A minibinder against FlgB, one variant at a time

The starting design is a 70-residue, three-helix minibinder that lies against the helices of FlgB, a flagellar basal body rod protein from an unclassified Candidatus Melainabacteria. Every structure and binding outcome here is predicted by computation, not measured.

Target: MFNTEGFQTLKGLTDALMQRQELLSNNLANIETKNYVRQDIDFSRVLSGLQNKLVPQDEGNESILSTARYRDYSGQMTLESEMSKLYDNHLRYTLMVKSISHHFEHMKKALEVRAS

Starting design: MSIEELIELLLEKISEPVIDLLEVLDQEGVDAVVRRFGFDPDGEDPSEAEEDLKSILDKIADFVEELLSR

Predicted starting complex, target first:
């Protein structure tokens, strides 16, 4: 089993964003459903938990997601707000992927192999 | 050092600035991310620029394999 915190961190971020996308899509699909309680992920808890990893990586990521997921009993769920959150989640995913790619390309240049 | 070990080292070095960027996005919004990290999400249409994590990891693995074969 890989003992790298870097891989588990990136996997944990991706898992959180994908799970949040699913929850938001379900909220949207139930926008007209009476008594539906929307679910979401508190992304700041995900980031905070991934920075304080003191447990085995796979167990830690599952615990972080379970802790960050919540039911929003406020009762206010509008089409506009759910679509805005879905776009925000996609933006987070897009920027995450671009950041990974950017830093990888930067490191490739720093590690440039000149026939050696 | 094995291919796996080098890949994991690269991912470790990538993950820290990724977390920093997402924290800035969470706390300060996309304009702050553009200013501090130089990404232009408007110039790179998000719907057209979707690249999944698997694709990036494959590119990293390919780079490492090429690097170690020299």
């Amino acid at each position: 089993m890989f003992n790298t915190e870097g891989f588990q961190t990136l996997k944990g971020l991706t898992d959180a964003l994908m799970q949040r996308q699913e929850l938001l899509s379900n909220n949207l699909a139930n926008i007209e459903t009476k008594n539906y309680v929307r679910q979401d992920i508190d992304f700041s808890r995900v980031l905070s938990g991934l920075q304080n990893k003191l447990v085995p990586q796979d167990e830690g990521n599952e615990s972080i997601l379970s802790t960050a997921r919540y039911r929003d009993y406020s009762g206010q769920m509008t089409l506009e707000s759910e679509m805005s959150k879905l776009y925000d989640n996609h933006l987070r995913y897009t920027l995450m992927v671009k950041s990974i790619s950017h830093h990888f390309e930067h490191m490739k240049k720093a590690l440039e192999v000149r026939a050696s | 050092m094995s291919i796996e070990e080098l890949i994991e080292l690269l991912l470790e070095k990538i993950s820290e600035p990724v977390i920093d960027l997402l924290e800035v996005l969470d706390q300060e919004g996309v304009d702050a991310v553009v200013r501090r990290f130089g990404f232009d999400p408007d110039g790179e249409d998000p719907s057209e620029a979707e690249e999944d994590l698997k694709s990036i990891l494959d590119k990293i693995a390919d780079f490492v394999e090429e690097l170690l074969s020299r």

The binder's first helix runs from target Met107 past Leu10 and Leu13 to Arg92, which forms a salt bridge with binder Asp26. A loop rests near target Lys98 and His102, and the third helix covers target Phe7, Ile100 and Phe104. Each variant is built on, and compared with, the best design so far, called the template. All substitutions are in the binder.

1. Do E4F and I60W together favour or disfavour binding? They are predicted to disfavour it. In the first helix, binder Phe4 reaches target Phe2, where glutamate had no steady partner. In the third, Trp60 lies against target Phe104, as isoleucine did. The bulky ring finds no new partner and may fit less well, but neither substitution is tested alone.

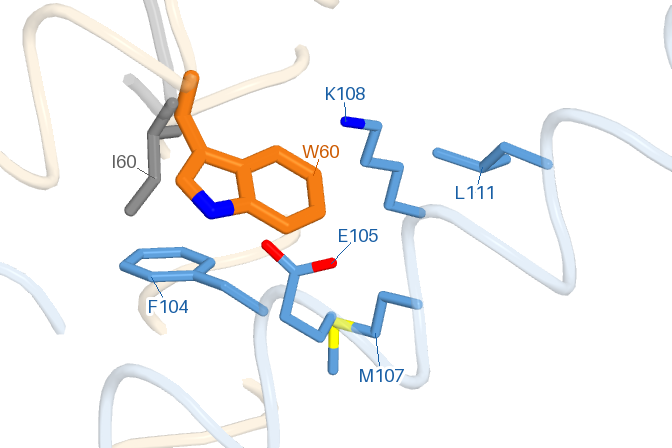
I60W near target Phe104 and Met107, with the old side chain gray, the new one orange and target residues blue. Here and below, any dashes link polar atoms that lie close in one sampled model; the discussion ignores those that don't recur across predictions.

2. How should P46E rank against the template? About level in predicted binding. Neither proline nor glutamate at this third-helix position holds a steady target contact, which probably explains the indifference. The template stays.

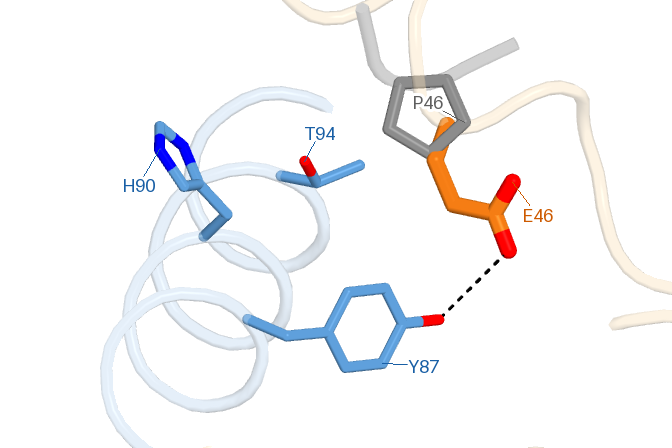
P46E near target Tyr87, His90 and Thr94.

3. Would F39K hurt binding? Yes, predicted binding suffers greatly, and the variant has no reliable placement on the target. Binder Phe39, in the loop, rested against target Lys98, Ser99 and His102. Lysine removes that flat surface and would bring a positive charge near target Lys98, a plausible source of repulsion.

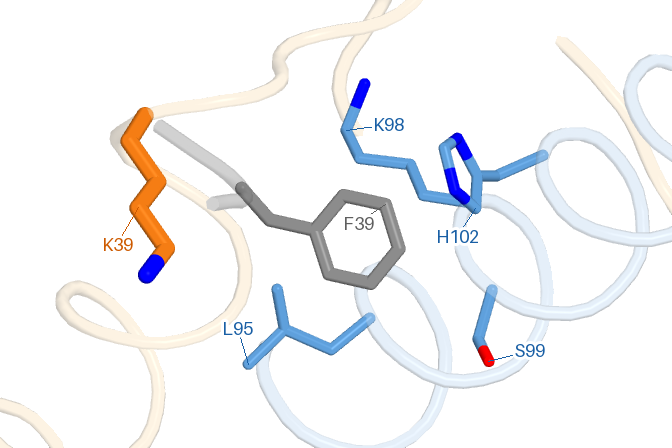
F39K overlaid on the template's pose, with target Leu95, Lys98, Ser99 and His102.

4. Do E51Q and F63Y favour or disfavour binding? The prediction is that they do neither. Both lie in the third helix, where binder residue 51 only grazes the target in either form. Tyr63 keeps phenylalanine's contacts with target Phe104, Lys108 and Leu111, so the added hydroxyl appears tolerated. Neither is kept.

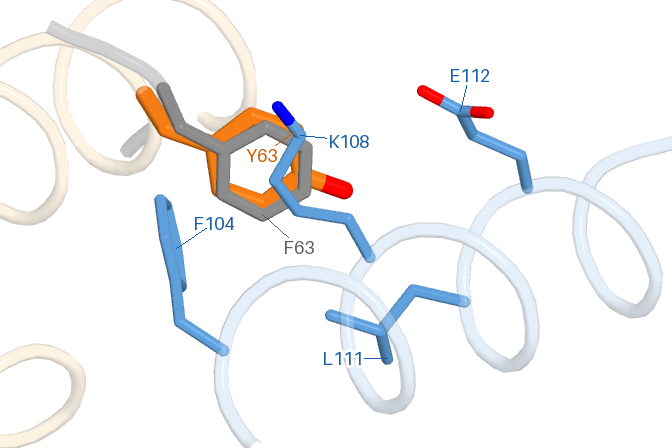
F63Y near target Phe104, Lys108 and Leu111.

5. Where does a variant with E23T and F39Y rank? Above the template in predicted binding, so both substitutions carry forward. Binder Thr23, in the first helix, gives up glutamate's hydrogen bond to target Gln51. Tyr39 keeps the old ring's contacts and adds target Leu95, while binder Asp26 gains a hydrogen bond to target Ser44. Broader coverage by the loop may help, though the credit cannot be divided.

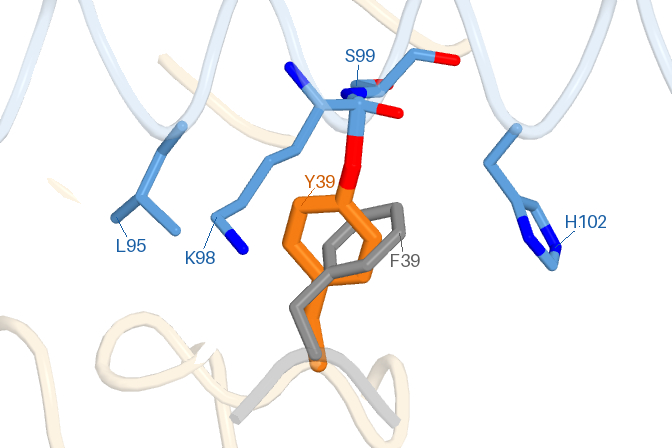
F39Y near target Leu95, Lys98, Ser99 and His102.

6. Would L22V with L25W hurt binding? Yes, it is expected to weaken. In the first helix, the shorter Val22 still meets target Leu13 and Met96. Binder Trp25 retains target Arg92 and Leu95, adds Leu91 and hydrogen-bonds to Asp88. However, binder Ile19 loses target Leu50 and Gln51, suggesting that the swap in sizes unsettles the helix.

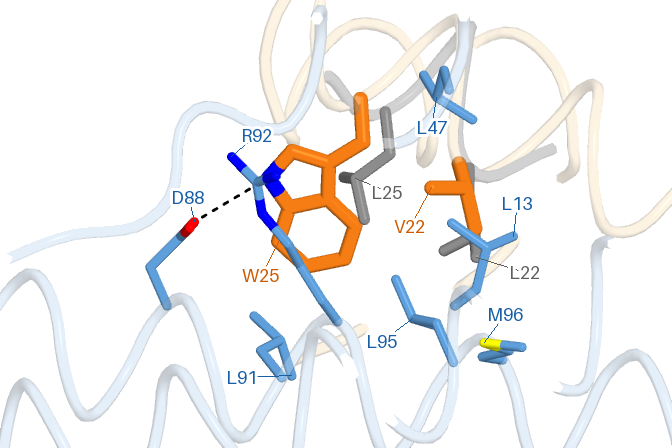
L22V and L25W among target Leu13, Asp88, Arg92, Leu95 and Met96.

7. Do Y39R and P46M favour or disfavour binding? They strongly disfavour it in the prediction. Binder Met46 reaches target His90 and Thr94, improving on proline's faint contact. Arg39 hydrogen-bonds to target His102 but abandons Leu95, Lys98 and Ser99. Together with F39K, this suggests that positive charge suits the loop position poorly.

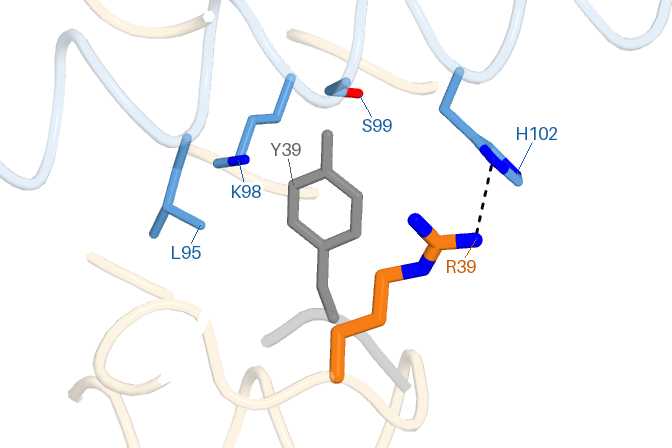
Y39R near target Leu95, Lys98, Ser99 and His102.

8. How should K13Y with F63M rank? Far below the template in predicted binding, with no dependable pose. Binder Lys13, in the first helix, lay against target Met107, and Phe63 spanned target Phe104, Lys108, Leu111 and Glu112. Flexible methionine may replace that ring badly, or Tyr13 may crowd its site; the pair cannot tell us which.

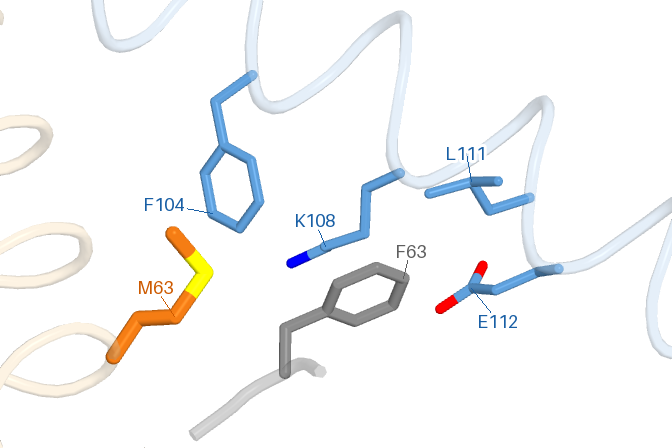
F63M overlaid on the template's pose, with target Phe104, Lys108, Leu111 and Glu112.

9. Would E44L and I60M hurt binding? No, they are essentially neutral in the model. In the binder's loop, Leu44 meets target Leu91, Leu95 and Lys98, where glutamate had no lasting contact. Met60 takes over isoleucine's contact with target Phe104. The extra nonpolar packing brings no clear net gain, and the template stands.

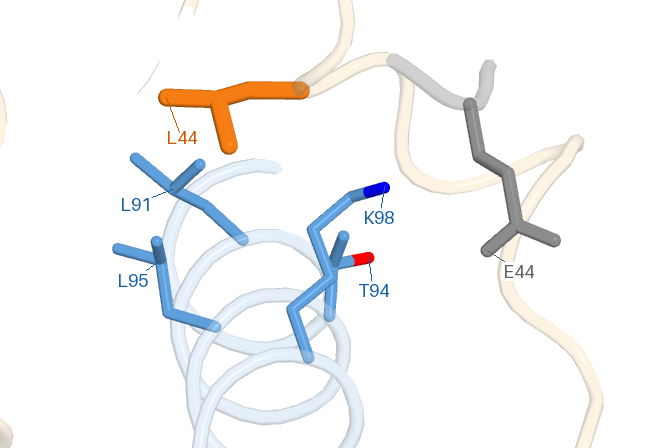
E44L near target Leu91, Leu95 and Lys98, with the old binder overlaid on the new pose.

10. Do L22Q, P46Y and E51F favour or disfavour binding? They are computed to disfavour it heavily, leaving the binder's position uncertain. Binder Pro46 only brushed target Thr94, and Glu51 had a hydrogen bond to target Tyr93 involving the backbone. Binder Leu22 sat against target Leu13 and Met96. A polar amide in that greasy patch is a likely cost, although either new ring could contribute.

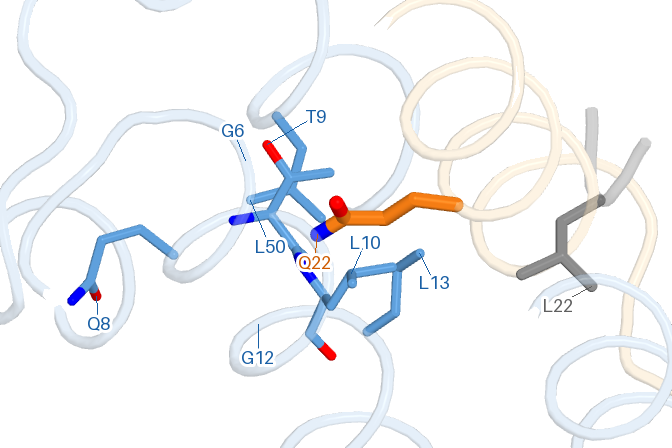
L22Q overlaid on the template's pose, with target Thr9, Leu10 and Leu13.

11. Where does Y39T with L53Y rank? Level with the template in predicted binding, so it is not adopted. Binder Thr39 has no steady target contact. In the third helix, Tyr53 keeps leucine's contacts with target Leu10 and Thr14, adds Tyr93 and Ile100, and hydrogen-bonds to the backbone of target Lys11. These gains may offset the loop's loss; either way, a ring at 39 is not indispensable.

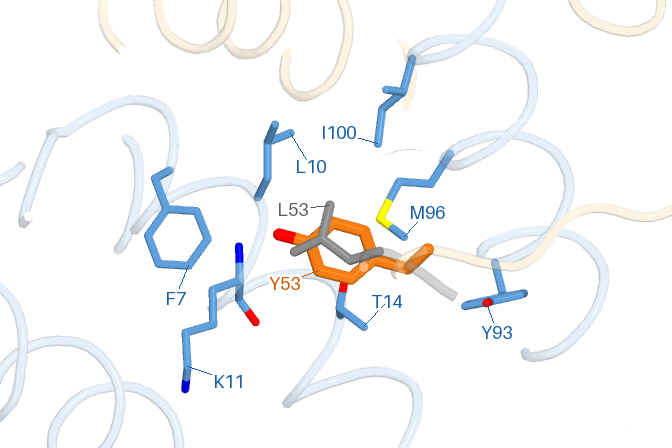
L53Y among target Leu10, Lys11, Thr14, Tyr93 and Ile100.

12. Would E8R with L53K hurt binding? Yes, predicted binding falls sharply, and no trustworthy pose emerges. Binder Glu8, in the first helix, touched target Thr4, while Leu53 lay against target Leu10, Lys11 and Thr14. Burying a charge beside target Lys11 could be costly, but the charge reversal at 8 may matter too.

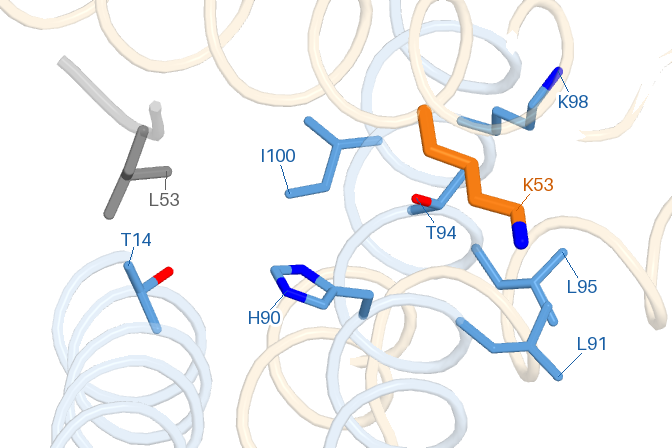
L53K overlaid on the template's pose, with target Thr14, Leu95, Lys98 and Ile100.

13. Do D52N, L57T and L67I favour or disfavour binding? They are predicted to disfavour it strongly. Along the third helix, Asn52 remains marginal like the aspartate, Thr57 still touches target Phe7, and Ile67 loosens leucine's hold on target Leu111. These modest changes hardly explain so large a drop, though threonine offers less nonpolar surface and suits helices less well.

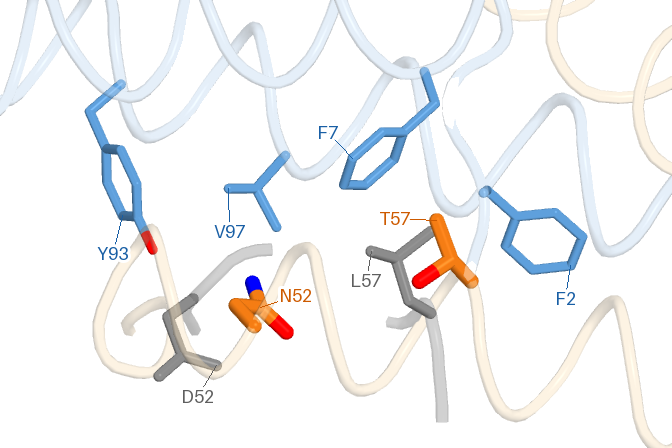
L57T and D52N near target Phe7, Tyr93 and Val97.

14. How should P17G rank? Above the template in predicted binding, and it carries forward. Binder Pro17 leaned on target His103, whereas glycine only skims it and Ser99. Binder Lys13 loses target Met107, but Leu6 gains target Leu111 and Arg114, and Ile7 also reaches Leu111. Removing a mid-helix proline may let the first helix settle better.

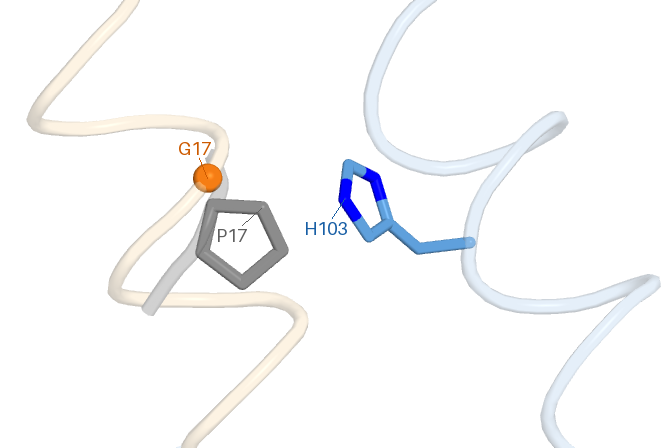
P17G beside target His103.

15. Would I7N, K13Q and P41A hurt binding? Yes, the modelled loss is large. Binder Asn7 meets target Phe2 instead of Leu111, and Gln13 reaches target Met107 where lysine only grazed His103. In the loop, Ala41 loses proline's contacts with target Leu91 and Leu95. Binder Leu6 also leaves target Leu111 and Arg114, so lost packing at two sites may be responsible.

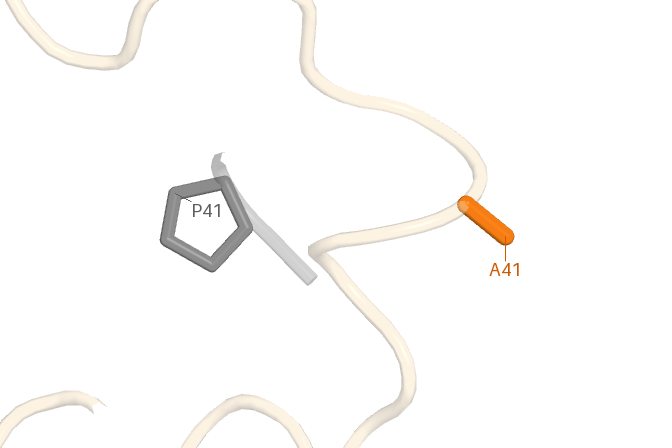
P41A with the old binder overlaid on the new pose and no target residue near enough to draw.

16. Do S2W and V30M favour or disfavour binding? They markedly disfavour it in the prediction. Near the binder's N-terminus, Trp2 barely reaches target Arg114, just like serine. In the second helix, Met30 meets target Leu95 rather than valine's partner, Leu91. Binder Pro41 loses target Leu91 and Tyr39 loses target His102, so the longer side chain may displace the loop.

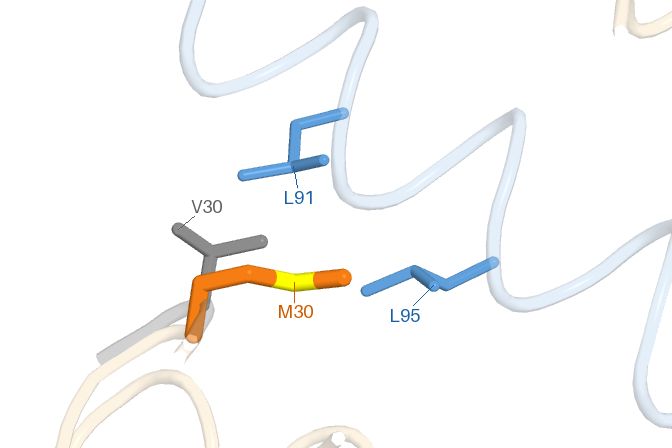
V30M near target Leu91 and Leu95.

17. Where does a variant with L10Y, L21V and K59Q rank? Above the template in predicted binding, so all three are kept. In the first helix, Tyr10 adds target Ala110 to leucine's contacts with Met107 and Leu111, and the smaller Val21 retains target Leu95. In the third, Gln59 settles against target Phe104, which lysine only brushed. Fuller coverage of this nonpolar face may explain the gain, though no substitution is isolated.

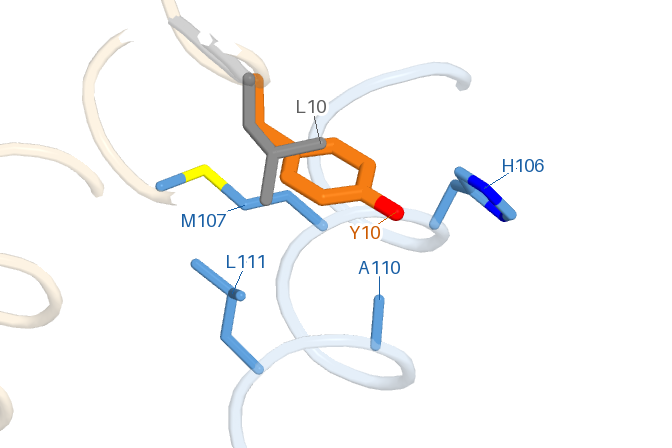
L10Y near target His106, Met107, Ala110 and Leu111.

This variant is the best overall, carrying L10Y, P17G, L21V, E23T, F39Y and K59Q. Its modelled interface is confident, and its predicted binding is far better than the starting design's.

Final design: MSIEELIELYLEKISEGVIDVLTVLDQEGVDAVVRRFGYDPDGEDPSEAEEDLKSILDQIADFVEELLSR

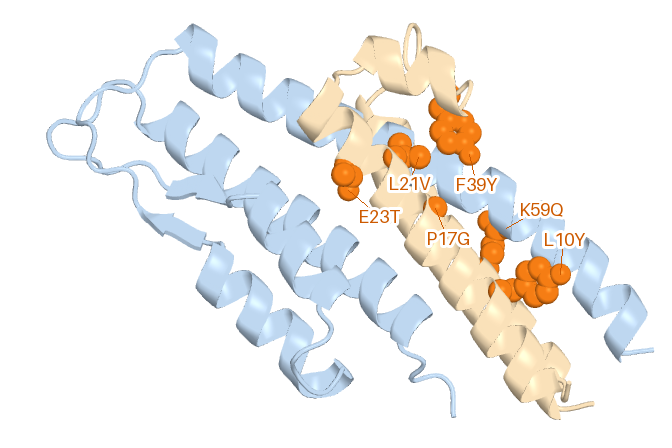
The final complex, with the target pale blue, the binder pale orange and side chains that differ from the start as orange spheres.

The predictions favour broad nonpolar coverage of FlgB's helices. Binder Leu11, Ile14, Val18, Leu22, Leu53 and Leu57 cover the patch formed by target Phe7, Leu10, Leu13, Met96 and Ile100. Binder Leu6, Tyr10, Ile60, Phe63 and Leu67 cover target Phe104, Met107 and Leu111, with tyrosine also tolerated at 63. Around target Leu91 and Leu95, the best design uses compact side chains: Val21, Leu25, Val30 and Pro41. Salt bridges join binder Asp26 to target Arg92 and binder Glu44 to target Lys98, though the latter position also accepts leucine.

The predictions also favour glycine over proline at binder position 17, and an uncharged residue at 39, where the best design has tyrosine. They argue against positive charge at 39 and, less certainly because the substitutions came in groups, against lysine at 53, polar replacements at 7, 22 and 57, and added bulk at 25 or 30.